# Reading a nanobody interface on an ArsR-type protein

The starting design is a nanobody (VHH) modelled against an HTH arsR-type domain-containing protein from a Poribacteria bacterium. Its framework and CDR2 lie against the target's helices, while CDR3 reaches across to a strand and neighbouring loops. Every structure and outcome here is a computer prediction, untested by experiment.

Target: MVLFLILCREECCVCELEAITGWEQSRISHQLRLLRLSGLVESRREGKYVIYFVPERIKEDELFRAIYHRAELPSEIVDKIRFVKSLRMRESGETEASRGAMANG

Starting nanobody: QVQLQESGGGLVQPGGSLRLSCAASGSSISDYVVGWYRQVPGKERELVATISPEGETYFADSARGRFTISRGNAKNTVYLQMNNLKPEDTAVYYCWSLRRDDPDSSTWGQGTQVTVSS

In silico complex, binder last:
């Protein structure tokens, strides 16, 4: 449940989920496999990373929207998600050009 | 690849201080995100503090204002200074690191026990 709620807010790789939860990667990978087999989570490859996400069709489904609204993440986990994302764990030192482009846009 | 060894844990009275060290070997830690986590038996491991390669820091609510995190890059070490310790800070403390742009680089240390006597 926790990984699903995190992924509803932000797509993540295993290392980001490890930082947020403090769980070992083997536990995270096992839970992600269960979520993928159930159809609640999908993945895509971006370079050397596998990125996990909840598809929009799941987030917009009436049943899952009802469950999602009732199953709120603690505010401390929401803050951890924001902070971990700010660390830019998937970015190399060469992403400076990308940030410059964003600032100009 | 980096390997992590924590040290500096021990028994301390409430209100006391400890400085934990996370010594890295194998590679320079200066390019790694480094975090301190703690685990009480029967509970999930929880984030205490992190420091980015650029020196940006984060602290969990339970640690904010009492703990600081810093880099000693000359010694290839990251420190957690814990002040005003409380019994609820009793836990095994783990160092964790990840090099950016390397999804296979995450590493945990073996942990160091901190015990704050009542």
């Amino acid at each position: 449940m926790v990984l699903f709620l995190i992924l509803c807010r932000e797509e993540c790789c295993v290392c980001e989920l490890e930082a947020i939860t403090g769980w070992e990667q083997s536990r995270i990978s096992h839970q992600l496999r269960l979520l993928r087999l159930s159809g609640l989570v999908e993945s895509r490859r971006e370079g050397k990373y596998v990125i996990y996400f909840v598809p929009e069709r799941i987030k917009e489904d009436e049943l899952f929207r009802a469950i999602y609204h009732r199953a709120e993440l603690p505010s401390e986990i929401v803050d951890k998600i924001r902070f971990v994302k700010s660390l830019r764990m998937r970015e190399s030192g060469e992403t400076e050009a990308s940030r410059g482009a964003m600032a100009n846009g | 690849q980096v390997q992590l060894q924590e040290s500096g844990g021990g028994l301390v009275q409430p209100g006391g201080s400890l400085r934990l060290s996370c010594a890295a070997s194998g590679s320079s830690i200066s390019d790694y995100v480094v975090g301190w986590y703690r685990q009480v038996p029967g509970k999930e491991r929880e984030l205490v503090a992190t420091i980015s390669p650029e020196g940006e820091t984060y602290f969990a609510d339970s640690a904010r204002g009492r703990f600081t995190i810093s880099r000693g890059n000359a010694k290839n070490t990251v420190y957690l200074q814990m002040n005003n310790l409380k019994p609820e800070d009793t836990a095994v403390y783990y160092c964790w690191s990840l090099r950016r742009d390397d999804p296979d680089s995450s590493t945990w240390g073996q942990g160091t026990q901190v015990t704050v006597s009542s």

Numbering runs sequentially along each chain, without an antibody scheme. Each variant is compared with the working design, the best one so far.

## 1. What does a hydroxyl do at position 33?

With p.Val33Thr in CDR1, the nanobody is about as good a predicted binder as before. Threonine is shaped much like valine and rests on the target's Leu87 in the same way. The binder's Leu47 picks up contact with target Phe83, to no evident benefit, so valine stays.

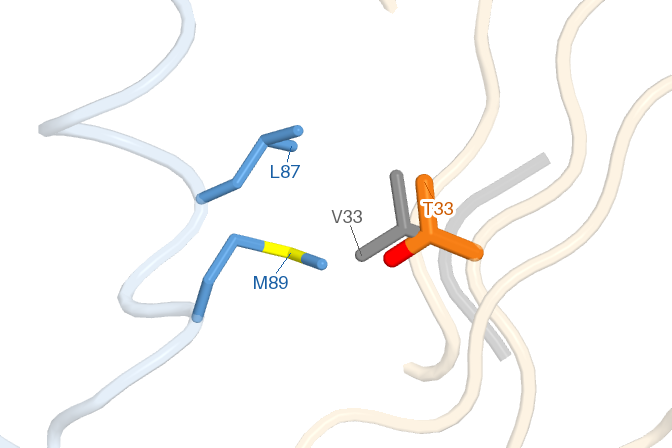
The p.Val33Thr swap beside Leu87 and Met89, with the old side chain gray, the new one orange and target residues blue. Throughout, dashed lines are the polar contacts of just the one model drawn; the text goes by what most predictions agree on, which may be fewer bonds.

## 2. What happens when the charge at position 100 is reversed?

The CDR3 swap p.Arg100Glu makes a far poorer predicted binder. Arginine packs against the target's Arg88 and Met89 and hydrogen-bonds to the backbone of Leu87 and Arg88, despite the nearby like charge. With glutamate, the complex cannot be placed reliably. A carboxylate cannot donate hydrogen bonds to backbone carbonyls, which may outweigh any attraction to Arg88.

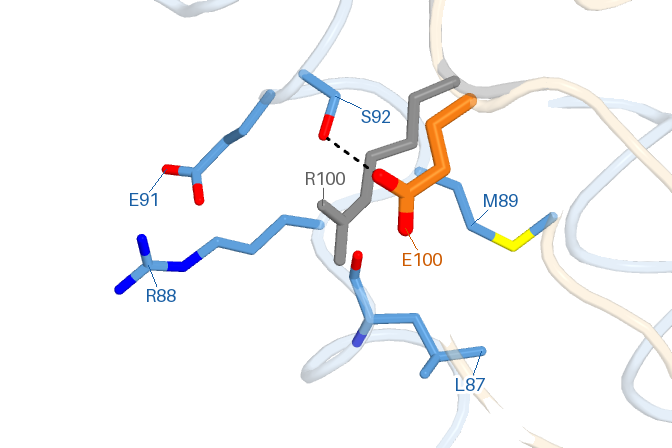
The p.Arg100Glu swap near target Leu87, Arg88 and Met89.

## 3. How does a neutral amide fare there?

Here p.Arg100Gln gives a poorer predicted binder. Glutamine still bonds to the target's Leu87 backbone, but loses the bond to Arg88 and the packing on Arg88 and Met89. Arginine's reach seems to be worth more than relief from charge repulsion.

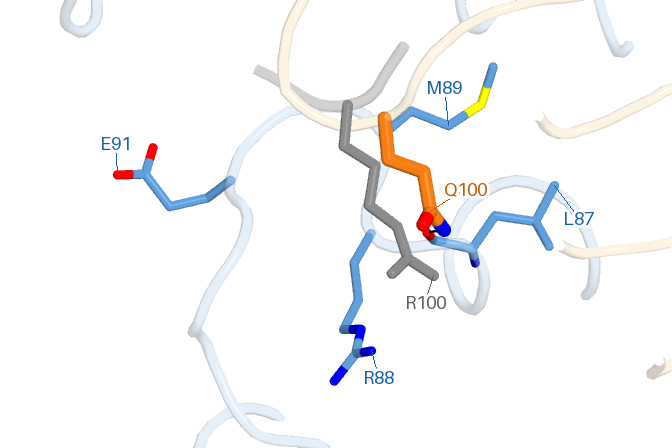
The p.Arg100Gln swap near target Leu87, Arg88 and Met89.

## 4. What about aspartate at position 100?

The p.Arg100Asp variant is a much poorer predicted binder, with no dependable binding arrangement. Aspartate probably lacks both the length and the donor groups for arginine's contacts with target residues 87 to 89. Arg100 remains.

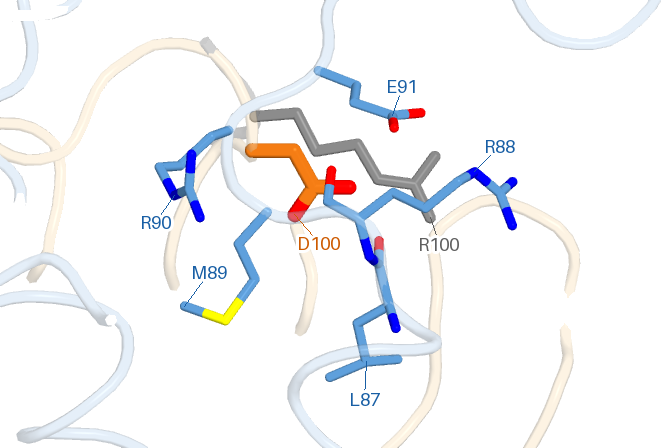
The p.Arg100Asp variant laid onto the earlier design's pose, near target Leu87, Arg88 and Met89.

## 5. What does removing the side chain at position 101 do?

The swap p.Asp101Gly yields a better predicted binder and joins the working design. This CDR3 position keeps its backbone hydrogen bonds to the target's Tyr49 and Met89, while giving up a bond to Lys48 and packing on Ser92. Elsewhere, binder Glu44 gains contact with target Trp23. Shedding a negative charge near the target's Glu91 may help, though the contacts do not establish that.

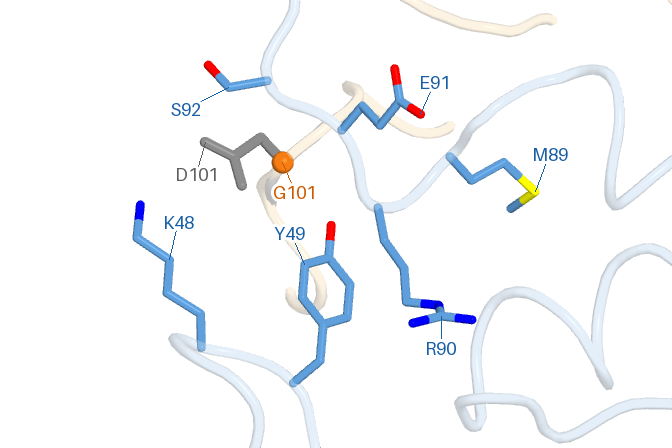
The p.Asp101Gly swap among target Lys48, Tyr49, Met89, Glu91 and Ser92.

## 6. How does position 106 respond to an extra methyl?

With p.Ser106Thr, the design becomes a far poorer predicted binder. This CDR3 serine hydrogen-bonds to the target's helical Glu18, and the threonine variant has no trustworthy docking position. The hydroxyl is still present, so the added branch may crowd the site or disturb the loop. Serine is retained.

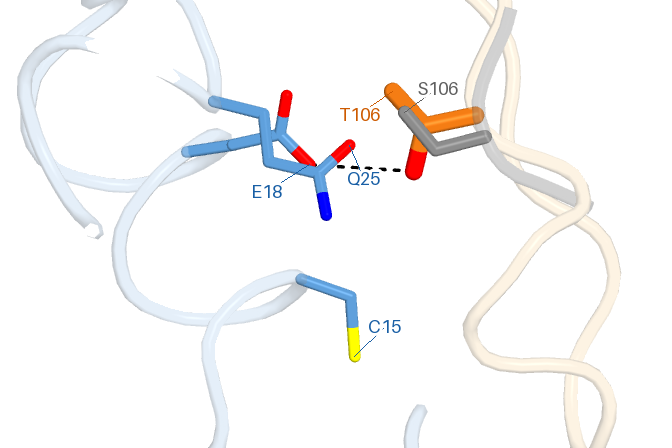
The p.Ser106Thr swap near target Cys15, Glu18 and Gln25.

## 7. What does leucine do at position 101?

The p.Gly101Leu variant is a poorer predicted binder. It keeps the backbone bonds to the target's Tyr49 and Met89 and adds packing on Arg90 and Glu91. These charged loop residues may be unrewarding partners for a purely nonpolar side chain, and glycine stays.

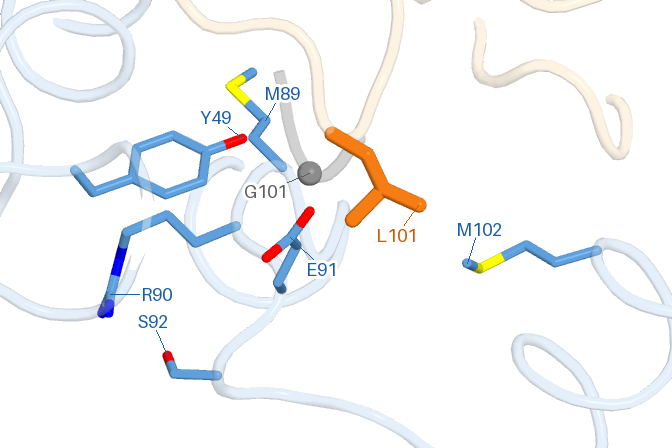
The p.Gly101Leu swap near target Tyr49, Met89, Arg90 and Glu91.

## 8. Can arginine stand in for tryptophan at position 96?

Making p.Trp96Arg leaves a much poorer predicted binder. At the base of CDR3, tryptophan hydrogen-bonds to the target's Glu18 and packs on Glu18, Ala19 and Met89. Arginine could in principle pair with the glutamate, but the prediction finds no convincing fit. The broad, rigid ring probably matters, and it is kept.

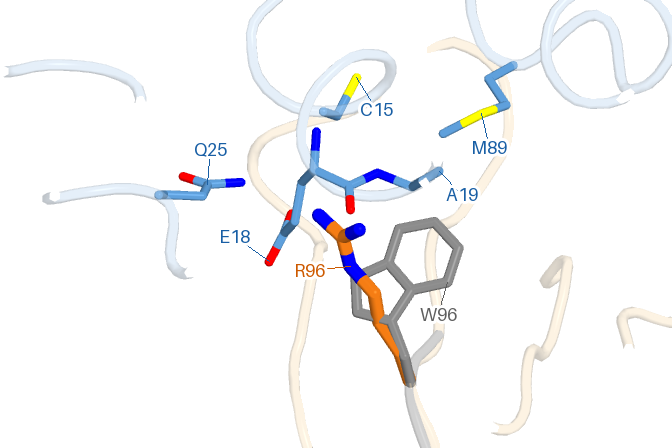
The p.Trp96Arg variant laid onto the earlier design's pose, near target Glu18, Ala19 and Met89.

## 9. How does tyrosine compare with leucine at position 98?

The CDR3 swap p.Leu98Tyr produces a better predicted binder and is carried forward. Tyrosine preserves leucine's packing on the target's Cys15 and Met89, and adds hydrogen bonds to Tyr49 and the Met89 backbone. A nonpolar ring with a polar tip appears to suit this mixed surface. Farther off, binder Tyr58 gains packing on target Lys80, and binder Asp61 comes near the like-charged target Glu76.

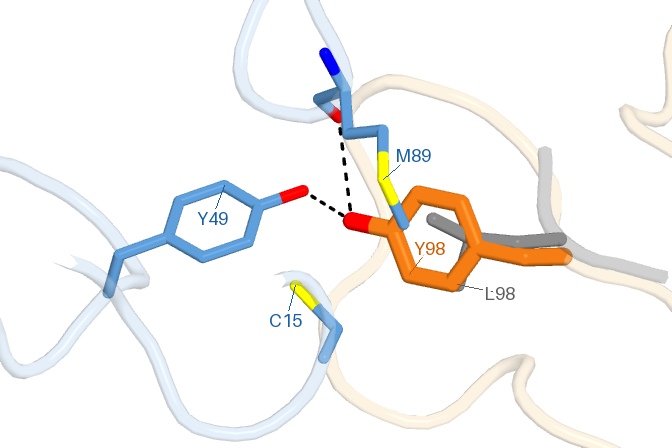
The p.Leu98Tyr swap among target Cys15, Tyr49 and Met89.

## 10. How does leucine at 101 behave alongside Tyr98?

On this background, p.Gly101Leu again gives a poorer predicted binder. Glycine now also makes a backbone bond with the target's Glu91. Leucine loses it, keeping those to Tyr49 and Met89 and packing on Arg90, Glu91 and Ser92. Once more, nonpolar contact with this polar loop seems not to pay, and the swap is dropped.

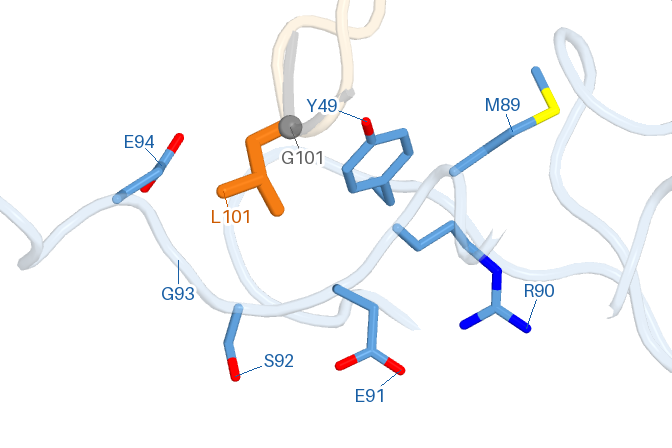
The p.Gly101Leu swap near target Tyr49 and the loop from Met89 to Glu94.

## 11. What if valine replaces proline at position 103?

The result of p.Pro103Val is a poorer predicted binder. Both residues pack on the target's Lys48 and Tyr49, so the contacts do not explain the difference. Proline may help hold CDR3 in shape, and it stays.

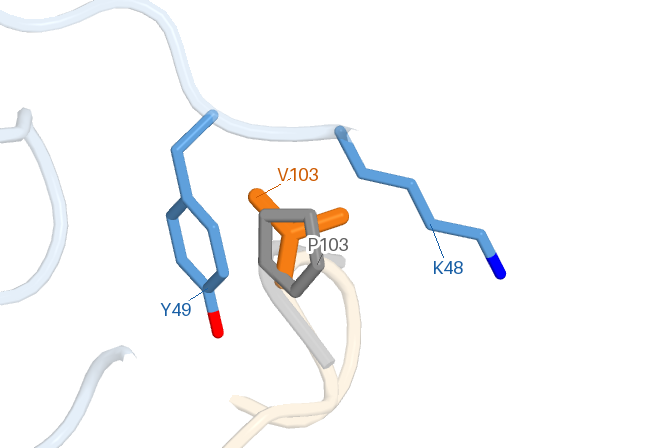
The p.Pro103Val swap against target Lys48 and Tyr49.

## 12. What does an aromatic ring do at position 100?

With p.Arg100Trp, the nanobody is a far poorer predicted binder. Arginine here bonds to the target's Leu87 backbone and packs on Met89; tryptophan does the same and adds bonding and packing at Arg88. However, binder Arg45 loses its bond to the target's Gly22 backbone, and binder Trp108 loses its packing on target Glu18. The stiff ring may shift the whole nanobody, so arginine is kept.

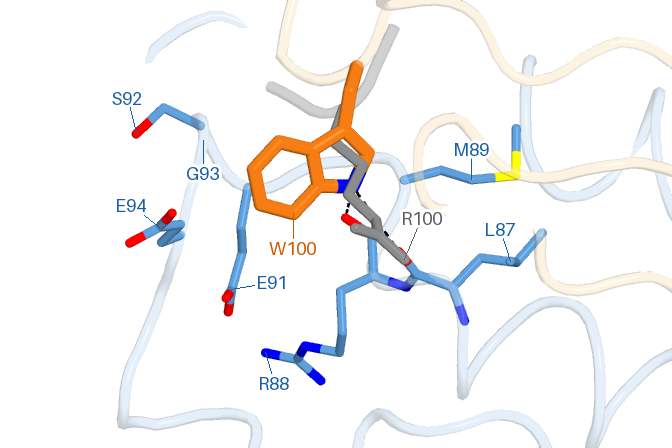
The p.Arg100Trp swap near target Leu87, Arg88 and Met89.

## 13. Does the side chain at position 102 matter?

After p.Asp102Leu, the design is neither a better nor a poorer predicted binder. Either residue bonds to the target's Tyr49 through its own backbone, which probably explains the tolerance. Binder Ser106 gains a hydrogen bond to target Gln25, but the swap is not adopted.

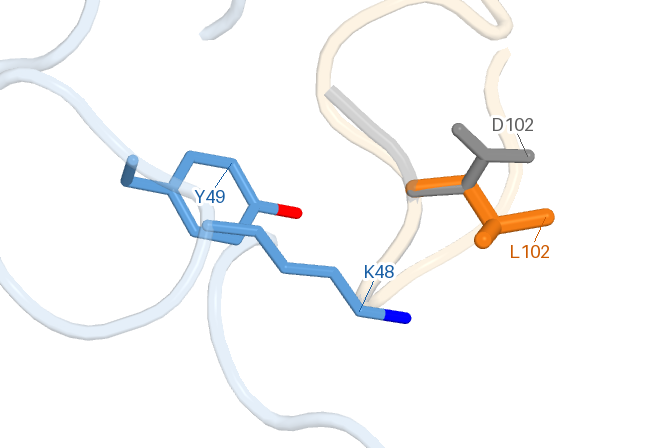
The p.Asp102Leu swap near target Lys48 and Tyr49.

## 14. How does tyrosine fare at position 101?

The p.Gly101Tyr variant is a comparable predicted binder, so glycine remains. Tyrosine keeps the backbone bonds to the target's Tyr49 and Met89, trades the one to Glu91 for one to Lys48, and packs on Arg90 and Glu91. Neither bulk nor the lost Glu91 bond alone can therefore explain leucine's result. A polar-tipped ring may suit this charged loop better than leucine does.

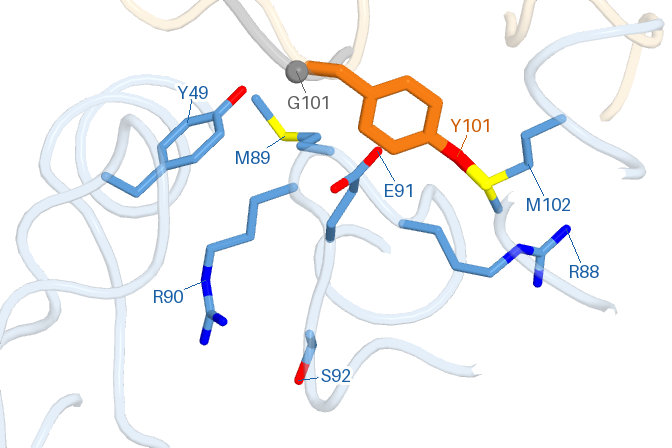
The p.Gly101Tyr swap near target Tyr49, Met89, Arg90 and Glu91.

## 15. What does isoleucine do at position 50?

In CDR2, p.Thr50Ile makes a better predicted binder and enters the working design. Both side chains pack on the target's helical Phe83. Isoleucine keeps threonine's branching but has more hydrocarbon and no hydroxyl, likely a closer match for an aromatic face.

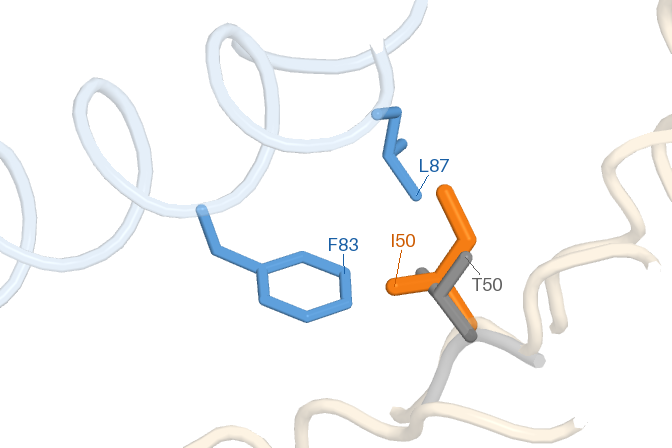
The p.Thr50Ile swap beside target Phe83 and Leu87.

## 16. What about glutamine at position 57?

With p.Thr57Gln, the design is an essentially unchanged predicted binder. Old and new residues at this CDR2 position only graze the target's Phe83, so there is probably little to gain or lose. Threonine stays.

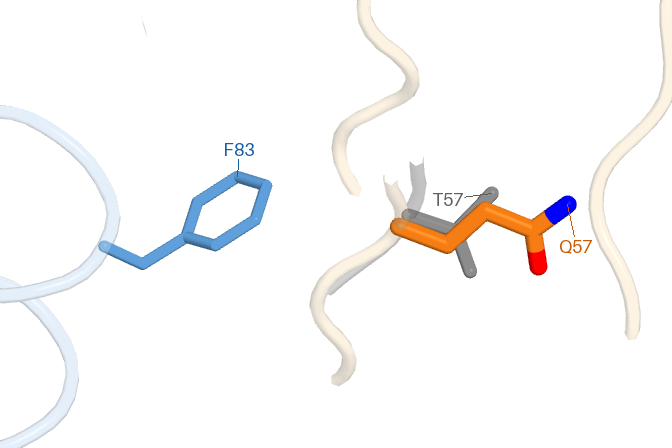
The p.Thr57Gln swap near target Phe83.

## 17. What does neutralizing position 102 do?

The swap p.Asp102Asn leaves an equally good predicted binder and is not taken up. The backbone bond to the target's Tyr49 persists, as it does with leucine, suggesting that the charge here contributes little.

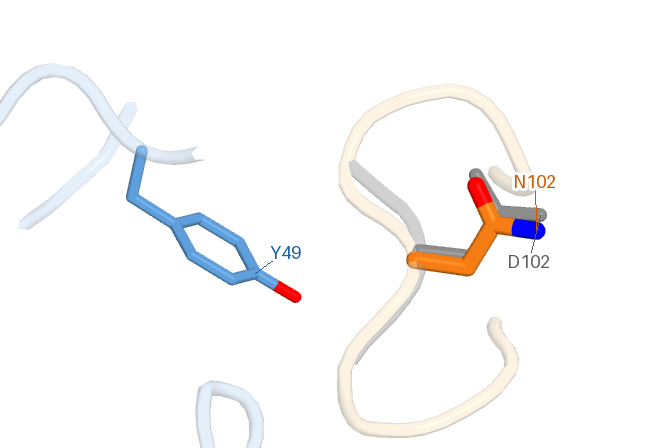
The p.Asp102Asn swap near target Tyr49.

## The final design and what the target wants

The best design overall carries p.Thr50Ile/p.Leu98Tyr/p.Asp101Gly. It is a far better predicted binder than the start, with a confidently modelled interface.

Final nanobody: QVQLQESGGGLVQPGGSLRLSCAASGSSISDYVVGWYRQVPGKERELVAIISPEGETYFADSARGRFTISRGNAKNTVYLQMNNLKPEDTAVYYCWSYRRGDPDSSTWGQGTQVTVSS

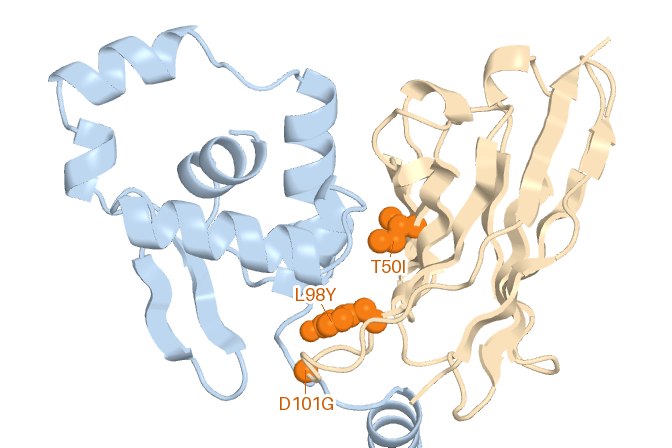
The final complex, with the target pale blue, the binder pale orange and the changed side chains as orange spheres.

Around the target's Glu18, the predictions favor the binder's broad Trp96 ring and small Ser106 hydroxyl, joined by framework Trp108. Toward the target's Leu87 and Met89, they favor a long, flexible hydrogen-bond donor, binder Arg100, even with target Arg88 nearby. They also favor tyrosine at binder position 98, bridging the target's Cys15, Tyr49 and Met89, and nonpolar isoleucine at 50, against target Phe83.

Binder positions 101 and 102 grip mainly through their backbones: glycine or tyrosine suits 101, while 102 accepts every residue tried. Proline is preferred at 103, and positions 33 and 57 tolerate their swaps. The binder's Tyr37, Glu44, Arg45, Leu47 and Tyr58 also make contact but are untested.

The predictions argue against acids, glutamine or tryptophan at 100, arginine at 96, threonine at 106, valine at 103, and leucine or aspartate at 101. Neither an inviting charge pair nor extra contact is enough by itself to make a better predicted binder.